Fitting a helix to a DUF2384 domain protein

The site on this DUF2384 domain-containing protein, from an unclassified betaproteobacterium, poses a problem of mixed chemistry. Basic and polar side chains crowd one end, while hydrophobic patches, an aspartate and exposed backbone lie further along. A binder must cover the oily parts without stranding the polar groups beside them.

The target sequence: MNFDSMPAVLTHPIHADIGGSKVSLARLAELLALPRVPKAERDLPEIVARRVAPEAIYRLIDAGIAARYLEFIIPPRTLSHRKHRGERLTLDESDRAVRAARLLALADTIFGDHTKALVWLSAPASQFAGKSAFELMVSEAGARLVEEALLRVDEGYFA

The starting design, a 65-residue minibinder: NFEEELIEYIEEILEIIKEIKKAAKSGSSSSKEEIMDLIDELKIALLDLKNFIEFQKALMELQRQ

Folding the sequences together gives this model.
Amino acid sequence: MNFDSMPAVLTHPIHADIGGSKVSLARLAELLALPRVPKAERDLPEIVARRVAPEAIYRLIDAGIAARYLEFIIPPRTLSHRKHRGERLTLDESDRAVRAARLLALADTIFGDHTKALVWLSAPASQFAGKSAFELMVSEAGARLVEEALLRVDEGYFA
Amino acid sequence: NFEEELIEYIEEILEIIKEIKKAAKSGSSSSKEEIMDLIDELKIALLDLKNFIEFQKALMELQRQ
Repeated sequence: MNFDSMPAVLTHPIHADIGGSKVSLARLAELLALPRVPKAERDLPEIVARRVAPEAIYRLIDAGIAARYLEFIIPPRTLSHRKHRGERLTLDESDRAVRAARLLALADTIFGDHTKALVWLSAPASQFAGKSAFELMVSEAGARLVEEALLRVDEGYFA
Repeated sequence: NFEEELIEYIEEILEIIKEIKKAAKSGSSSSKEEIMDLIDELKIALLDLKNFIEFQKALMELQRQ
């Protein structure tokens, strides 16, 4: 996405990379157990390519995502083996972990309150056909719908 | 409802503890790896229970606002 081609972007939270994102990079580093805070969201492909530590899954659970919603990332016994062997998540597992962390970090920013973010993400919603955002994030398409819905909430704050 | 969900979390925790006890009684080297895996599963189940309780408390507080 070209940040400069969206003149209303200064008041609009839609971002994919450069500096204008509503996704806190510090929060991402915390949730994913990254050794350093990324400089921009465009660094995320490299982070996925280097693969994420299994500790990220435990941090996502501790942040309030029920473990059952994170099984699509990695099965529990596989996670235990990775932890005890000092192994990293696979590329696909890392990509899915980043997806979950991004949505939580985005919601944290938009609501300005972690509890309110969790309430919103866990609540069944008619816009999600009775599912919660946590249930939708298991697929890329579902995660995109959640992100779009979060951005609409943010627009409502300014409208 | 809250009580039914709480019981489900507790039953899961108890089942994992039962499996740890069974593995410990076998005493083999392969049971040591199984015990370590089960301890990690127990940690996750305990984190889920904690989060469930904290979420219920947060919902009650939000509803009072």

All structures and binding outcomes here are computational estimates, and none has been measured.

The binder lays its second helix across the site. Its D37 and D40 face the target's polar cluster of S80, H81, K83 and H84. Midway along, its I44 and L47 meet the target's I61, and further on its F55 rests against the target's L118 and V119. Each trial makes several changes to the parent sequence, meaning the best design so far. Changes always refer to binder residues.

1. The predicted affinity of the L38Y, D40Y, D48F variant comes out far behind that of the parent sequence. Y38 gains a hydrogen bond to the target's R77, but Y40 gives up the aspartate's hydrogen bonds to target S80 and H84 and its salt bridge with K83. F48 trades a bond to the backbone of target A67 for nonpolar contact. The added surface probably cannot repay the lost polar pairings.

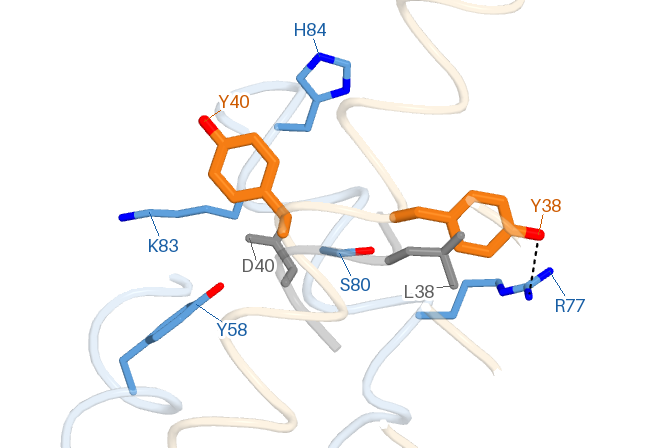
D40Y and L38Y near target R77, S80, K83 and H84, with old side chains gray, new ones orange and target residues blue. Only one of the repeated predictions is pictured each time, with dashes for its possible hydrogen bonds; a bond that most other predictions lack is treated as absent in the text.

2. With D37Y and K43L, the complex is predicted to form more readily. Y37 exchanges hydrogen bonds to the target's S80 and H81 for contact with R77 and S80. L43 still lies against target Y58, but no longer holds a positive charge near target K83. Relief of that repulsion and the new ring may both help. Both changes enter the parent sequence.

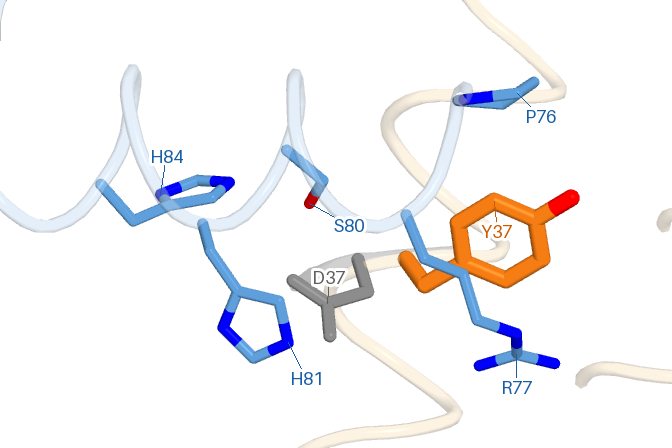
D37Y beside target P76, R77, S80 and H81.

3. The M36E, D48E variant is likely to bind more avidly than the parent sequence, by prediction. E36 touches the target's H84 as methionine did, E48 preserves the hydrogen bond to the backbone of target A67, and binder L47 picks up contact with target D62. Extra negative charge near the basic cluster may help, though the contacts say little. Both changes are carried forward.

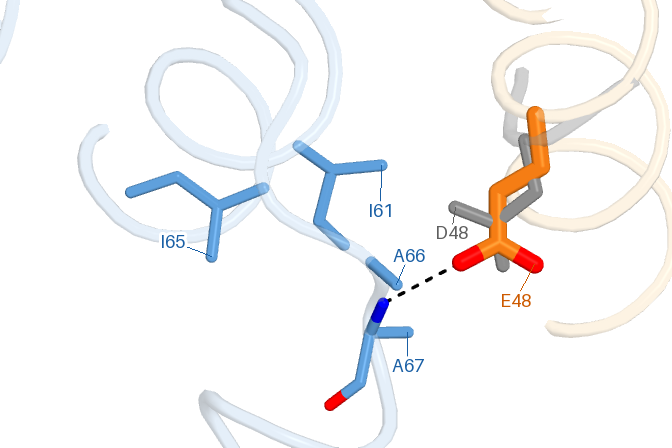
D48E beside target I61, A66 and A67.

4. For binding, the combination of E36N, D40E and L43E is predicted to be detrimental. N36 stays against the target's H84, and E43 adds a salt bridge with target K83. E40 keeps its own bridge to K83, but one hydrogen bond moves from target S80 to Y58. The longer acid may fit less well, or two neighboring carboxylates may be competing for one lysine.

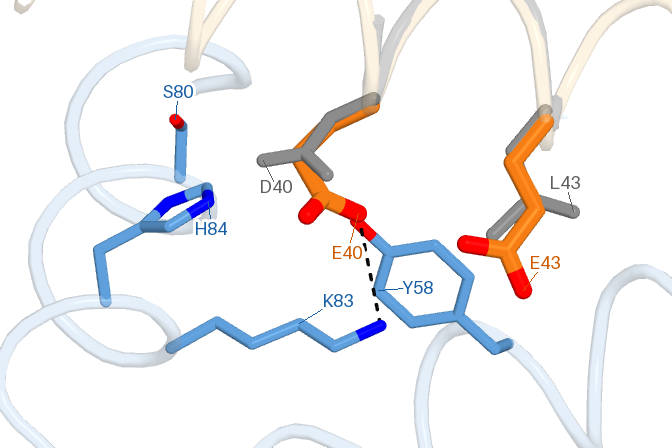
D40E and L43E among target Y58, S80, K83 and H84.

5. With E34L and Y37F, the binder's modelled hold on the target loosens greatly. In the parent sequence, E34 forms a salt bridge with the target's R77, and Y37 lies against P76 and R77. Both replacements land elsewhere, around target Y58 and I61, so the binder has shifted. Removing a charge and a hydroxyl plausibly costs this end of the helix its positioning.

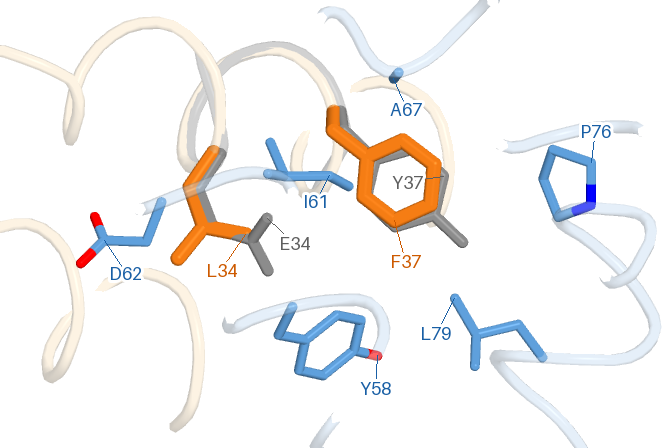
Y37F and E34L near target Y58, I61, D62 and P76, with the old binder laid onto the new pose.

6. Set against the parent sequence, the E36N, L47H, L59M variant falls behind in computed affinity. N36 still touches the target's H84, and residue 59 moves from target T115 to V119. H47 forms a hydrogen bond to target D62 but gives up the leucine's contact with I61, while binder L43 leaves target Y58. Thinner hydrophobic contact in the middle of the site is a plausible cost.

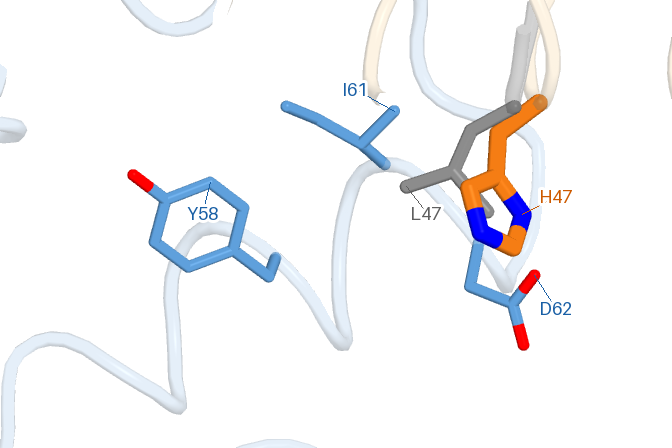
L47H beside target Y58, I61 and D62.

7. After K50L, F55Y and L62M, the complex is expected to form less readily. Y55 and M62 keep their predecessors' partners around the target's T115. L50, however, cannot make the lysine's salt bridge with target D62, and binder L47 loses contact with target I61 and D62. The missing bridge is the clearest suspect, although a hydroxyl on the hydrophobic patch may also matter.

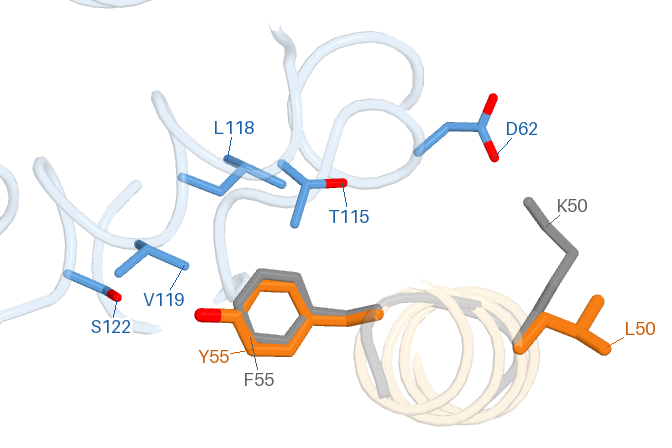
F55Y and K50L with target D62, T115, L118 and V119.

8. The E33Q, D40H, L43W variant is predicted to bind less avidly than the parent sequence. Residue 33 is clear of the target in both forms, and W43 spans target Y58 and K83. H40 hydrogen-bonds to Y58 but abandons the aspartate's links to target S80, K83 and H84. A mostly neutral ring seems a poor substitute for a carboxylate here.

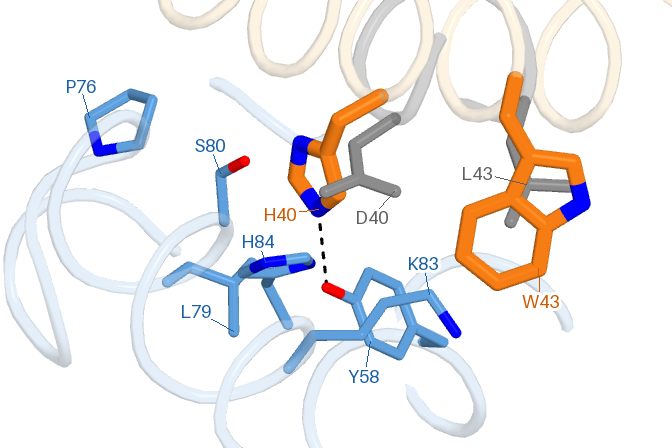
D40H and L43W near target Y58, L79, S80 and K83.

9. Together, E36T, Y37L and D40Y are strongly detrimental to predicted binding. T36 remains on the target's H84, while L37 leaves target P76 and R77 for S80, H81 and H84. Y40 covers the aspartate's partners without its hydrogen bonds or salt bridge. As in trial 1, covering this polar cluster appears to be worth less than pairing with it.

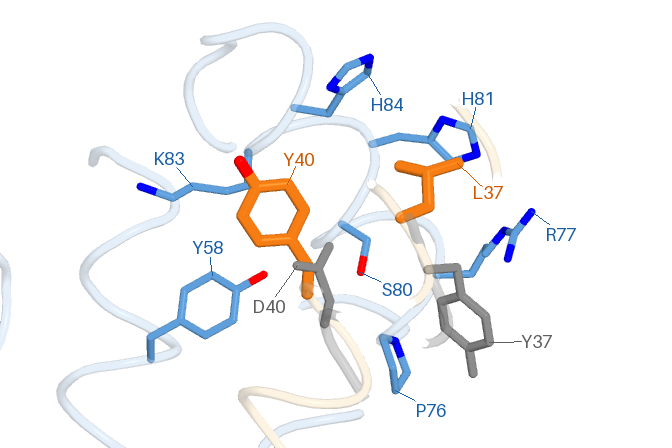
D40Y and Y37L near target R77, S80, H81, K83 and H84.

10. With A23L and E54I, the predicted hold on the target is essentially unchanged. Neither position makes lasting contact with it, before or after. Binder N51 loses its contact with target D62, including a backbone hydrogen bond, which suggests that this link is dispensable. The parent sequence stays as it is.

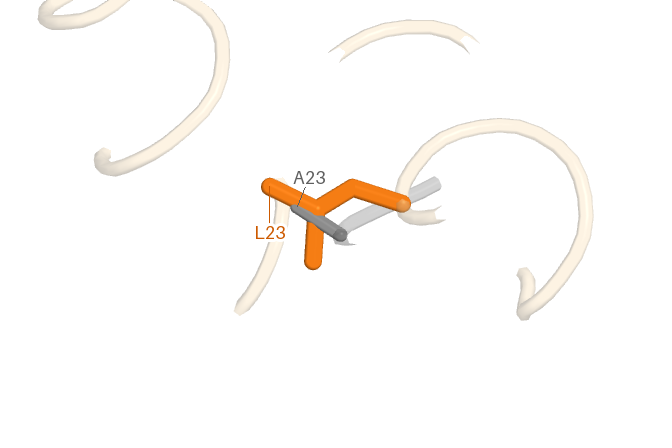
A23L, with no target residue close enough to draw.

11. In modelled affinity, the Y37V, E48M, L62Y variant trails the parent sequence. V37 moves from the target's P76 and R77 toward H81, and the bridge from binder E34 to R77 disappears, though binder E19 forms one instead. M48 replaces the backbone bond to target A67 with nonpolar contact, and Y62 only grazes target D113 and K116. With losses all along the helix, no single change can be blamed.

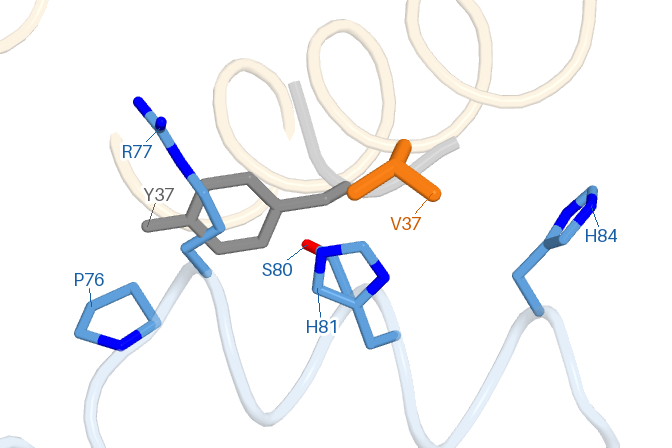
Y37V near target P76, R77, S80, H81 and H84.

12. With E48N and A58L, the complex is predicted to form far less readily. Yet N48 retains the hydrogen bond to the backbone of target A67, and L58 touches target T115 as alanine did. Binder Y37 slips off target P76, while binder F55 and L62 gain neighbors. The helix may be tilting, but the contacts do not explain so large a drop.

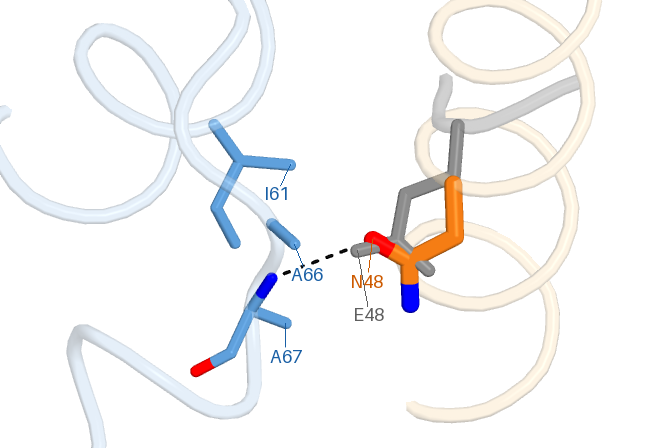
E48N beside target I61, A66 and A67.

13. The E33D, E41R, A58R variant is expected to bind about as well as the parent sequence. Residue 33 stays clear of the target, and residue 41 loses only a faint touch on target P76. R58 keeps contact with target T115 and adds a salt bridge to D113. An exposed ion pair competes with water, which may be why no gain appears. The changes are not kept.

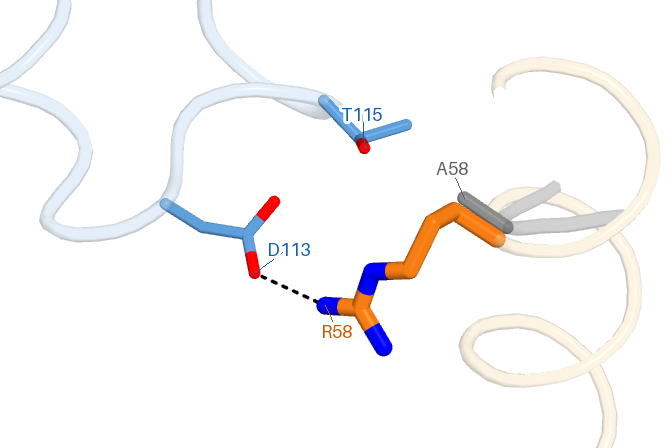
A58R beside target D113 and T115.

14. For binding, F2Q, I39Q and I53V are together predicted to be beneficial. None of these positions is in regular contact with the target, before or after, and binder N51 again lets go of target D62. The contacts offer no explanation, so any benefit may come through the binder's own fold or surface. All three changes join the parent sequence.

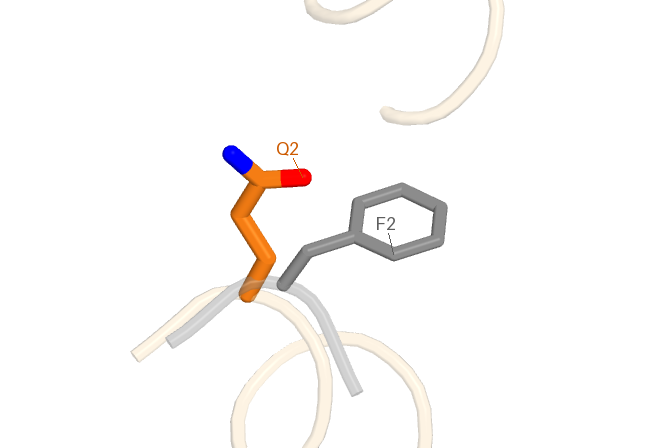
F2Q, with no target residue near enough to show.

15. With N51K and A58K, the computed hold on the target loosens sharply. N51 forms a hydrogen bond to the backbone of target I61, whereas K51 bonds to the backbone of D62 instead. K58 touches target T115 without the salt bridge that arginine made. Since a long cation at 58 was tolerated in trial 13, suspicion leans toward the loss of the asparagine.

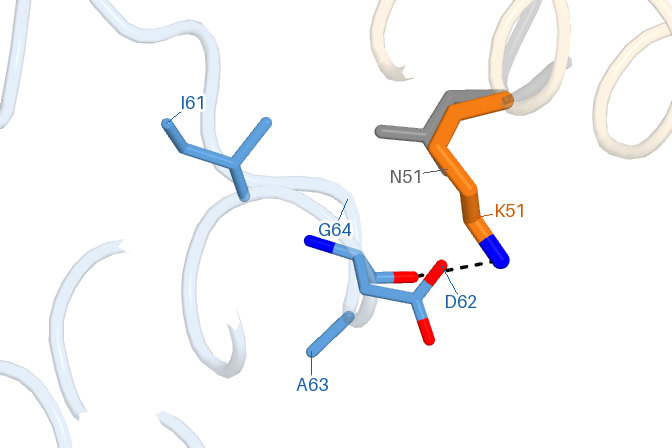
N51K beside target I61, D62, A63 and G64.

16. The predicted affinity of the E34W, L62Y variant comes out behind that of the parent sequence. Y62 keeps the leucine's contacts with the target's T115 and K116 and adds a hydrogen bond to D113. W34 lies against target R77 but cannot form the glutamate's salt bridge. As in trial 5, losing that charge pair is a plausible cost.

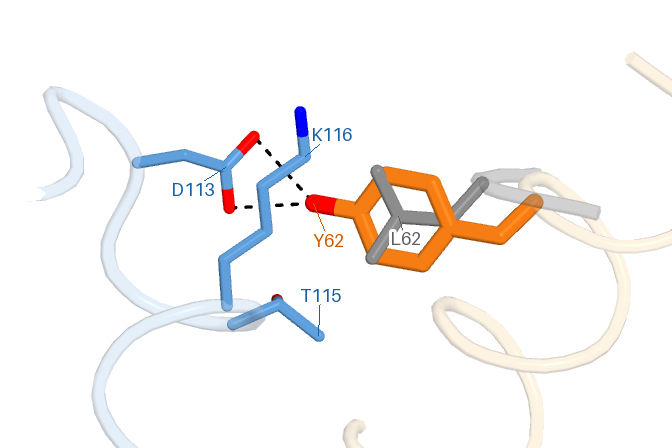
L62Y beside target D113, T115 and K116.

17. After L43V, F55L and L62Q, the complex is expected to form about as readily as before. V43 only brushes the target's Y58, and L55 makes light contact with target T115 and V119. Q62 trades nonpolar contact for a hydrogen bond to target D113. These positions seem to tolerate less hydrophobic bulk, unless the new bond offsets a loss. The parent sequence is retained.

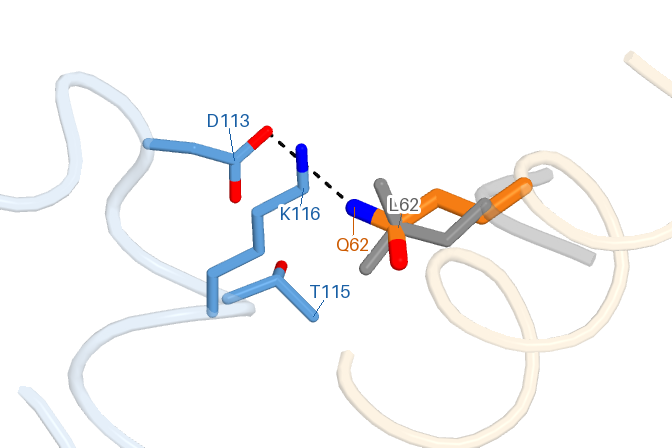
L62Q beside target D113, T115 and K116.

18. The E48Q, F55M variant is likely, on the predictions, to bind about as well as the parent sequence. Q48 maintains the hydrogen bond to the backbone of target A67, suggesting that charge is not essential there. M55 still meets target T115 and L118, though no longer V119, so an aromatic ring also looks optional. Neither change is adopted.

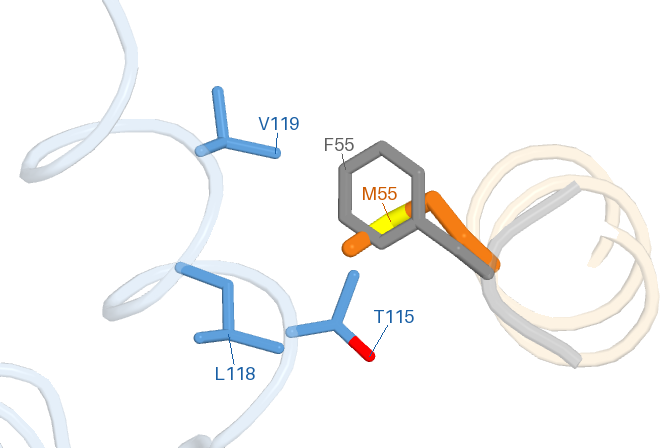
F55M against target T115, L118 and V119.

19. The combination of D40Q, K50F and F55W is predicted to be severely detrimental to binding. The model cannot place this variant reliably, so its contacts are unknown. The changes remove the charges that paired with the target's K83 and D62 and put a larger ring where phenylalanine met target L118 and V119. Any of these could contribute.

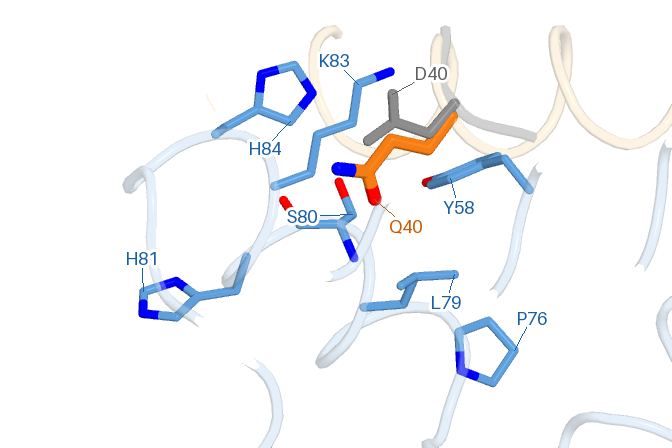
D40Q near target S80, K83 and H84, with the variant laid onto the earlier design's pose.

The best design overall comes from trial 14 and carries F2Q, M36E, D37Y, I39Q, K43L, D48E and I53V. Its interface is modelled with confidence, and it is predicted to bind far better than the starting design.

Its sequence: NQEEELIEYIEEILEIIKEIKKAAKSGSSSSKEEIEYLQDELLIALLELKNFVEFQKALMELQRQ

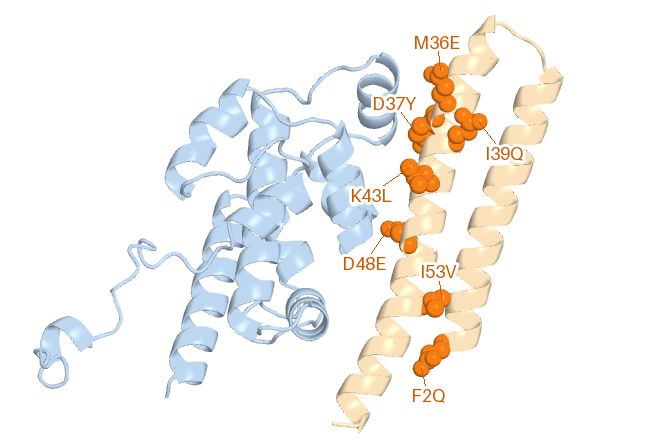
The final complex, with the target pale blue, the binder pale orange and side chains that differ from the start as orange spheres.

Because the changes come in groups, the preference at any one position is an inference. At the target's basic end, the predictions favor aspartate at binder position 40 to pair with target S80, K83 and H84. They also favor glutamates at 34 and 36, facing target R77 and H84, and tyrosine at 37 against target P76 and R77.

In the middle, they favor aliphatic side chains at binder 43, 44 and 47 over target Y58 and I61, with lysine at 50 for target D62. Binder N51 and a glutamate or glutamine at 48 supply hydrogen bonds to the backbone of target I61 and A67. At the far end, phenylalanine, leucine or methionine at binder 55 suits the patch around target T115, L118 and V119. Alanine at 58 and leucine at 62 suffice, and added bonds to target D113 bring no evident gain.

The predictions argue against replacing binder D40, even with glutamate, against placing a positive charge beside target K83, and against enlarging the ring at binder 55. Above all, they disfavor trading the binder's salt bridges and its hydrogen bonds to the backbone of target I61 and A67 for hydrophobic bulk.